# Nanobody design against an eL8/eL30/eS12/Gadd45 domain

The target is Ribosomal protein eL8/eL30/eS12/Gadd45 domain-containing protein.

Target sequence: MNLQNLGLLKKAGKIIVGRKAIKYKKKKIKLIILARDLSYRSRRDIQLFAEKNGIDIIIGPTMSEIGEALGSRPVGIIGVCGPYHSLILRK

Starting nanobody, numbered sequentially rather than by an antibody scheme: EVQLVESGGGLVQAGGSLRLFCAASGFDFDLSRMAWLRQAPGKRREWVALIYSLGDTNYADSVKDRFTISRDNAKNTVSLQMNSLKPEDTAIYFCARYFLGRFDLWGQGTQVTVSS

All structures here are computer models, and the binding outcomes are predicted from them, not measured.

## CDR3 and CDR2 around the target's Asp56 and Glu51

The first trial is L100W. In the binder's CDR3, Leu100 rests against the target's His85 and makes a backbone hydrogen bond to target Asp56. Against the parent sequence, meaning the best design so far, L100W is predicted to bind far more weakly. The variant has no reliable placement on the target, so its contacts cannot be read. Possibly the indole ring is too large for the space leucine fills. Leu100 stays.

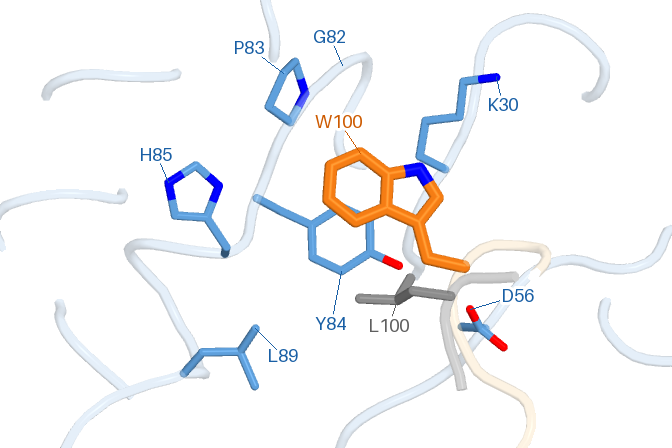
L100W beside target Lys30, Asp56, His85 and Leu89, with the old side chain gray, the new one orange and target residues blue. In every panel, a dashed line is a polar contact in that particular model; a bond that most other predictions lack is treated as absent in the text.

Trial 2 makes the replacement Y52K in CDR2, where Tyr52 lies against Glu51 on a target helix. The prediction classes it as affinity-enhancing. Lys52 lies against the same glutamate. A positive charge near this acid may help, although the model shows no salt bridge and the contacts alone do not explain the gain. Y52K joins the parent sequence.

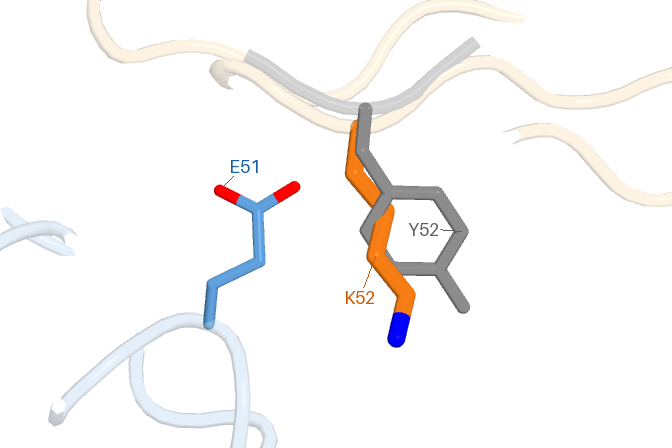
Y52K with target Glu51.

Trial 3 combines D56S and L100F. The binder's Asp56, in CDR2, has no stable contact with the target, while Leu100 touches target Lys30, Leu31 and His85 in this parent and keeps its backbone bond. If both are introduced, the predicted verdict is a large impairment.

Ser56 hydrogen-bonds to target Glu51, and Phe100 extends its packing to target Asp56 and Leu89. However, binder Ser53 loses its hydrogen bonds to Glu51, and binder Phe99 comes away from target Leu31. The new contacts seem to come at the expense of established ones, and the pair is dropped.

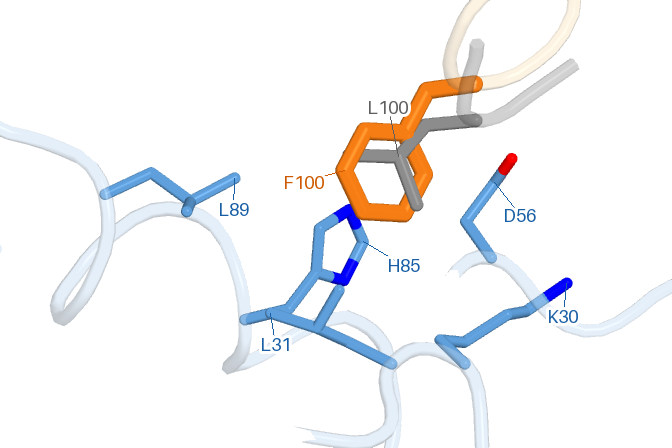
L100F with target Lys30, Leu31, Asp56, His85 and Leu89.

Trial 4 takes D56S alone, again replacing a binder aspartate with no lasting target contact. In its presence, modelled binding appears essentially unaffected. Ser56 still forms the hydrogen bond to target Glu51, perhaps too exposed to water to be worth much. This points to L100F as the likely source of the previous loss. The parent sequence is unchanged.

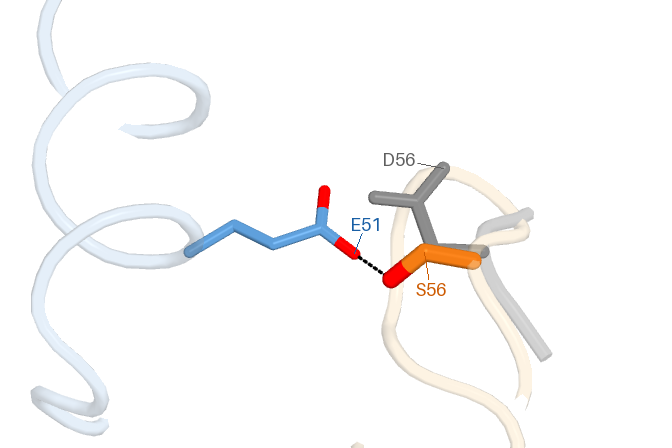
D56S with target Glu51.

Trial 5 pairs R33S with F99Y. Arg33 in CDR1 forms a salt bridge with target Asp56, and Phe99 in CDR3 sits against target Leu31, Asp56 and Ile58. Computed affinity following these replacements turns out far lower, and the model finds no dependable binding position. Serine cannot supply the salt bridge, and tyrosine would bring a hydroxyl to a largely hydrophobic patch. Either could be responsible, and neither is kept.

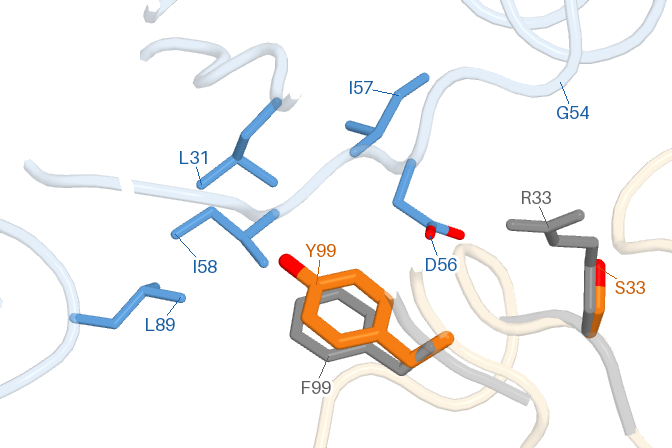
F99Y and R33S laid onto the earlier design's pose, with target Leu31, Asp56, Ile57 and Ile58.

Trial 6 is Y98T, at a CDR3 tyrosine that only grazes target Asp56. With threonine there, the binder's hold is expected to loosen. Thr98 grazes the same residue, so target contacts do not account for the loss. The ring may instead support the shape of CDR3. Tyr98 remains.

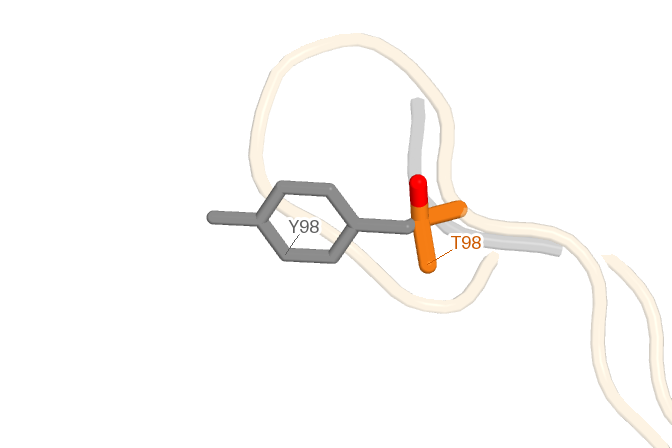
Y98T, with no target residue near enough to be drawn.

## CDR1 and the helix from Arg43 to Glu51

Trial 7 brings together D28E, D30S and L100Y. In CDR1, Asp28 touches target Ile59 and Asp30 forms a salt bridge with target Arg43. Leu100 has its contacts with target Lys30, Leu31, Asp56 and His85. Compared with the parent sequence, predicted binding is much weaker.

Glu28 only brushes Arg43 and Ile59, and Ser30 offers Arg43 a hydrogen bond in place of the salt bridge. Tyr100 keeps the Asp56 bond and His85 contact but no longer packs on Lys30 or Leu31. The effects cannot be separated, though the result fits a poor tolerance for aromatics at position 100. All three are discarded.

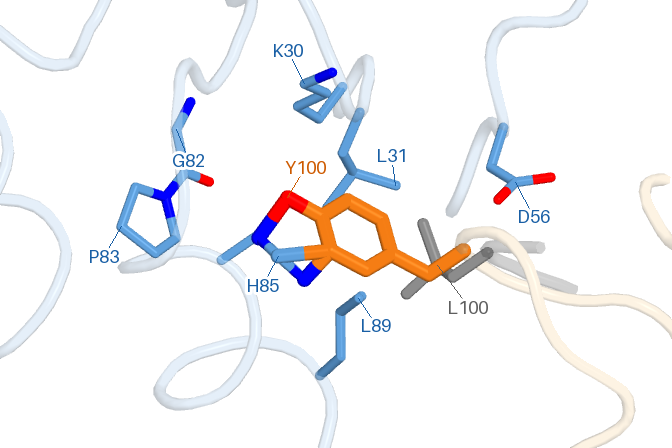
L100Y with target Lys30, Leu31, Asp56, His85 and Leu89.

Trial 8 is S53E. Ser53 in CDR2 hydrogen-bonds to target Glu51 through both backbone and side chain. The calculation marks this replacement as strongly affinity-reducing, and gives no trustworthy bound structure. Placing a carboxylate next to the target's own carboxylate probably causes repulsion. The parent keeps Ser53.

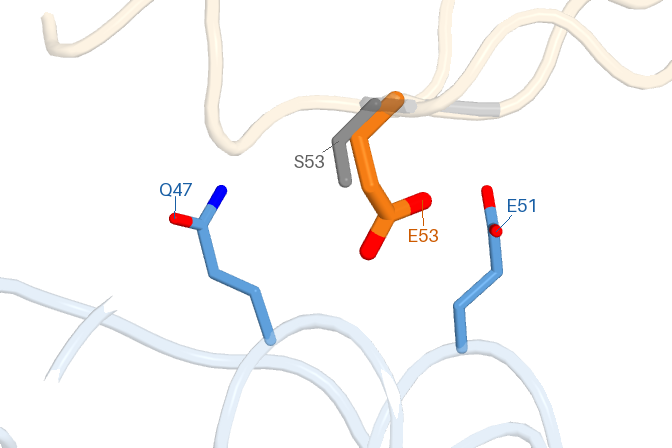
S53E with target Gln47 and Glu51.

Trial 9 combines D30Y and S53M, replacing the binder's salt-bridge partner for target Arg43 and the serine bonded to target Glu51. If these are introduced, the predicted verdict is improvement.

Tyr30 lies against Arg43, a pairing that suits an aromatic ring and a flat, positive guanidinium group. Met53 preserves the backbone bond to Glu51 and packs across target Gln47, Ala50, Glu51 and Ile57, reaching from the helix to a strand. Binder Leu31 also shifts from Arg43 to Ile57. The added packing plausibly outweighs the lost polar interactions, though this trial cannot divide the credit. Both replacements enter the parent sequence.

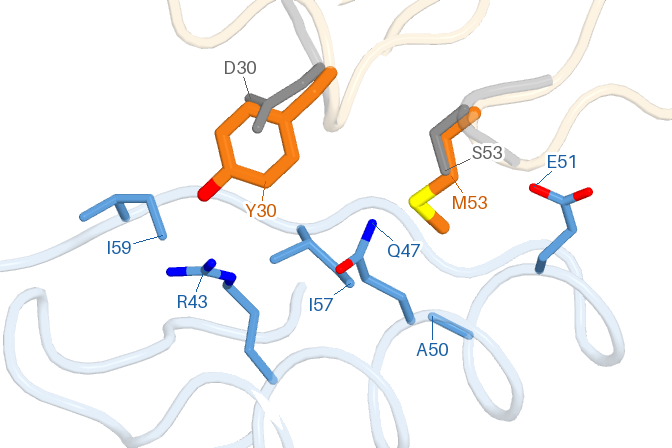
S53M and D30Y with target Arg43, Gln47, Ala50, Glu51, Ile57 and Ile59.

Trial 10 tests Y30R with L54F. Tyr30 rests on target Arg43, while Leu54 in CDR2 touches target Gln47, Leu48 and Glu51, with a backbone bond to the last. In the presence of this pair, predicted binding appears greatly diminished.

Arg30 finds no stable partner, as might be expected of a positive charge facing Arg43. Phe54 keeps leucine's contacts and adds target Arg44. Elsewhere, binder Asp28, Leu31 and Met53 lose their contacts with target Ile59, Ile57 and Ala50, respectively. Charge repulsion, extra bulk or both may unseat the loops. Neither replacement is retained.

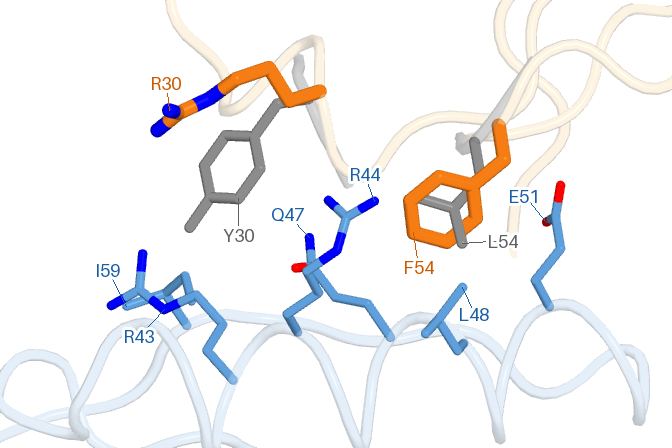
L54F and Y30R with target Arg43, Arg44, Gln47, Leu48, Glu51 and Ile59.

Trial 11 makes D28G and Y30G, removing the CDR1 side chains that touch target Ile59 and Arg43. Modelled affinity afterwards turns out much lower. Neither glycine stays in contact with the target. Lost packing and a more flexible loop are both reasonable explanations, and the parent sequence stands.

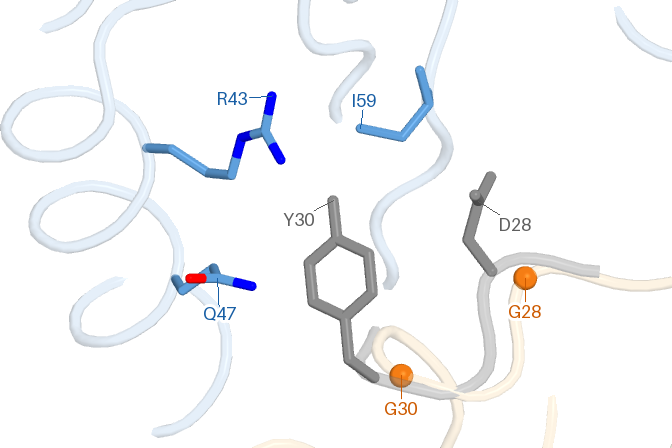
Y30G and D28G with target Arg43, Gln47 and Ile59.

## Charged partners and the CDR2 turn

Trial 12 is R33K, at the binder's salt bridge to target Asp56. With lysine present, the grip on the target is predicted to hold about steady. Lys33 forms the same bridge, suggesting that the positive charge matters more than the group carrying it. The parent keeps Arg33.

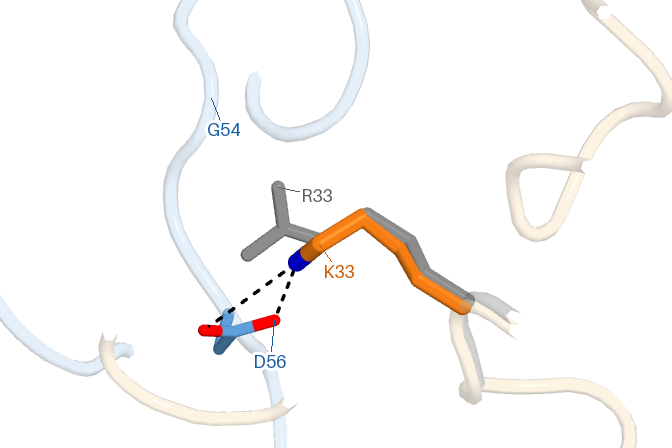
R33K with target Gly54 and Asp56.

Trial 13 is D56K. In the current parent, the binder's Asp56 sits near the like charge of target Glu51. Relative to that parent, computed binding is roughly equivalent. Lys56 makes only glancing contact with Glu51. As with serine here, removing the acid brings no clear benefit, so charge at this position seems to matter little. D56K is not adopted.

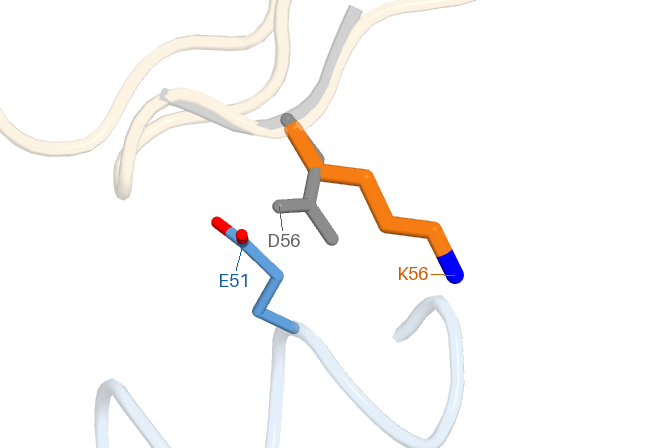
D56K with target Glu51.

Trial 14 combines R33K, G55Y and D56G. Binder Arg33 bridges to target Asp56, Gly55 just brushes target Glu51, and binder Asp56 lies near that same acid. The set is predicted to be affinity-enhancing.

Lys33 maintains the salt bridge. Tyr55 packs against target Leu48, and both Tyr55 and Gly56 make backbone hydrogen bonds to Glu51, while binder Leu54 gives up its packing on that residue. Since R33K alone changes little, the gain probably comes from CDR2. Tyrosine covers a hydrophobic side chain and glycine may let the backbone turn toward Glu51, but their contributions are not separated. All three are carried forward.

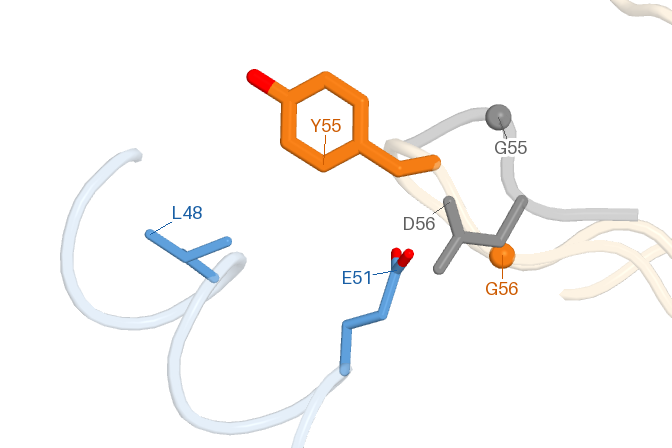
G55Y and D56G with target Leu48 and Glu51.

Trial 15 is the reversion M53S. Binder Met53 spans target Gln47, Ala50, Glu51 and Ile57 and has a backbone bond to Glu51. If serine is restored, the computed verdict is impairment. Ser53 hydrogen-bonds to Glu51 but loses the packing and the backbone bond. This isolates methionine's contribution and suggests that filling the space between helix and strand is worth more than a small polar contact. Met53 stays.

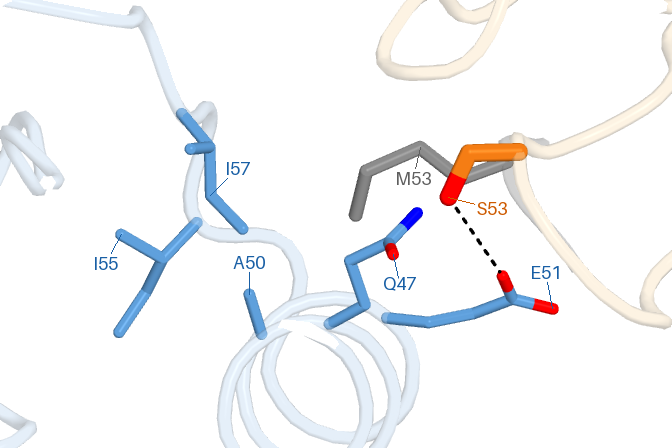
M53S with target Gln47, Ala50, Glu51, Ile55 and Ile57.

## Leucine contacts across the three loops

Trial 16 makes L31I, L54T and L100F. Binder Leu31 touches target Gln47, Ile57 and Ile59. Leu54 touches target Gln47 and Leu48 and bonds through its backbone to Glu51, while Leu100 meets target His85 and Asp56. With all three replaced, modelled binding appears sharply diminished.

Locally, each new residue gains something. Ile31 adds target Ile58, Thr54 adds packing and a side-chain hydrogen bond to Glu51, and Phe100 spreads onto target Lys30, Leu31 and Leu89. Binder Tyr30 also reaches Ile59. Yet Met53 leaves target Ala50, and Tyr55 loses both Leu48 and its bond to Glu51. Phe100 is again a suspect, but the other replacements may contribute. The set is dropped.

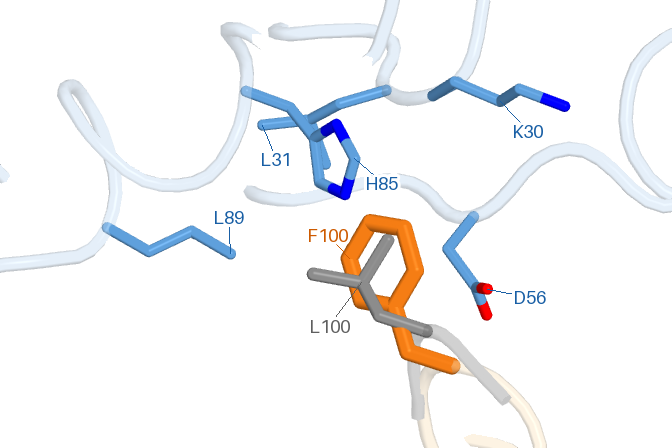
L100F with target Lys30, Leu31, Asp56, His85 and Leu89.

Trial 17 pairs L54F with G56A. Binder Leu54 lies on target Gln47 and Leu48, and both it and Gly56 make backbone bonds to target Glu51. Predicted affinity following the pair turns out lower.

Phe54 keeps leucine's contacts and adds packing on Glu51, but Ala56 loses the backbone bond and only skims that residue. Binder Tyr30, Met53 and Tyr55 come away from target Arg43, Ala50 and Leu48, respectively. The larger ring may crowd the helix, or alanine may resist a turn that glycine allows. Neither is kept.

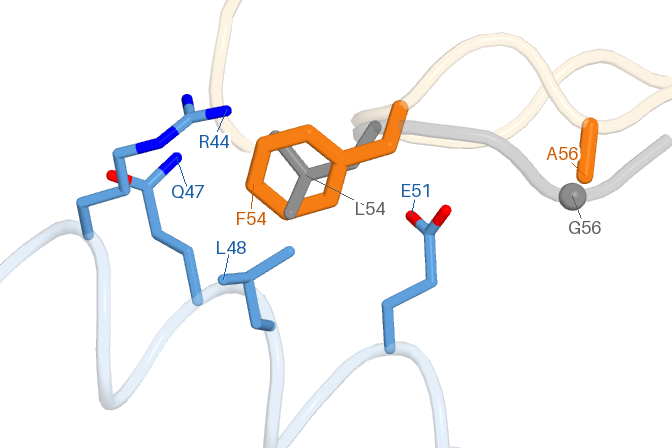
L54F and G56A with target Arg44, Gln47, Leu48 and Glu51.

## What this target wants from a binder

The best design is the one from trial 14, carrying D30Y, R33K, Y52K, S53M, G55Y and D56G. It is predicted to bind far better than the starting nanobody, with a confidently modelled interface.

Final sequence: EVQLVESGGGLVQAGGSLRLFCAASGFDFYLSKMAWLRQAPGKRREWVALIKMLYGTNYADSVKDRFTISRDNAKNTVSLQMNSLKPEDTAIYFCARYFLGRFDLWGQGTQVTVSS

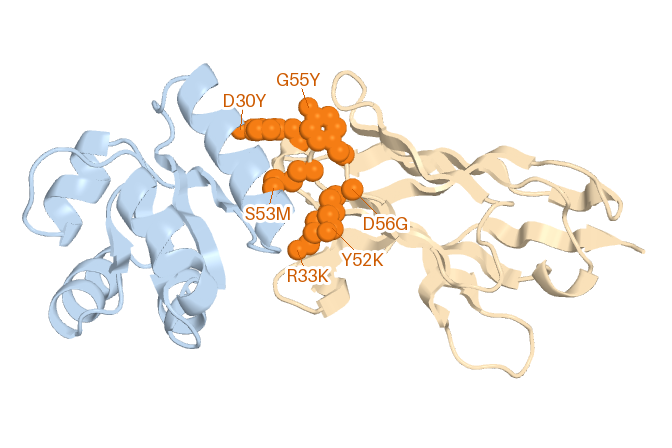
The final complex, with the target pale blue, the binder pale orange and side chains that differ from the start shown as orange spheres.

The predictions favor a CDR2 that wraps around target Glu51, with backbone hydrogen bonds from binder positions 53 through 56 and lysine alongside at 52. Position 53 does best with methionine, a long, flexible hydrophobic side chain that reaches target Ala50 and Ile57. Leu54 and Tyr55 cover target Leu48, with glycine following at 56.

In CDR1, the favored arrangement has Tyr30 against target Arg43, its backbone bonded to Gln47, and binder Asp28 and Leu31 on the strand carrying target Ile59. Position 33 can use either arginine or lysine to pair with target Asp56. In CDR3, the models favor keeping Tyr98, Phe99 against target Leu31 and Ile58, and leucine at 100 beside target His85.

They argue against an acid at binder position 53 and aromatics at 100. Phenylalanine at 54, arginine at 30, glycines at 28 and 30, and loss of the charge at 33 also look unfavorable, though these appear only in combinations. Extra contacts at one position are a poor guide to predicted binding when the rest of the interface loses its own.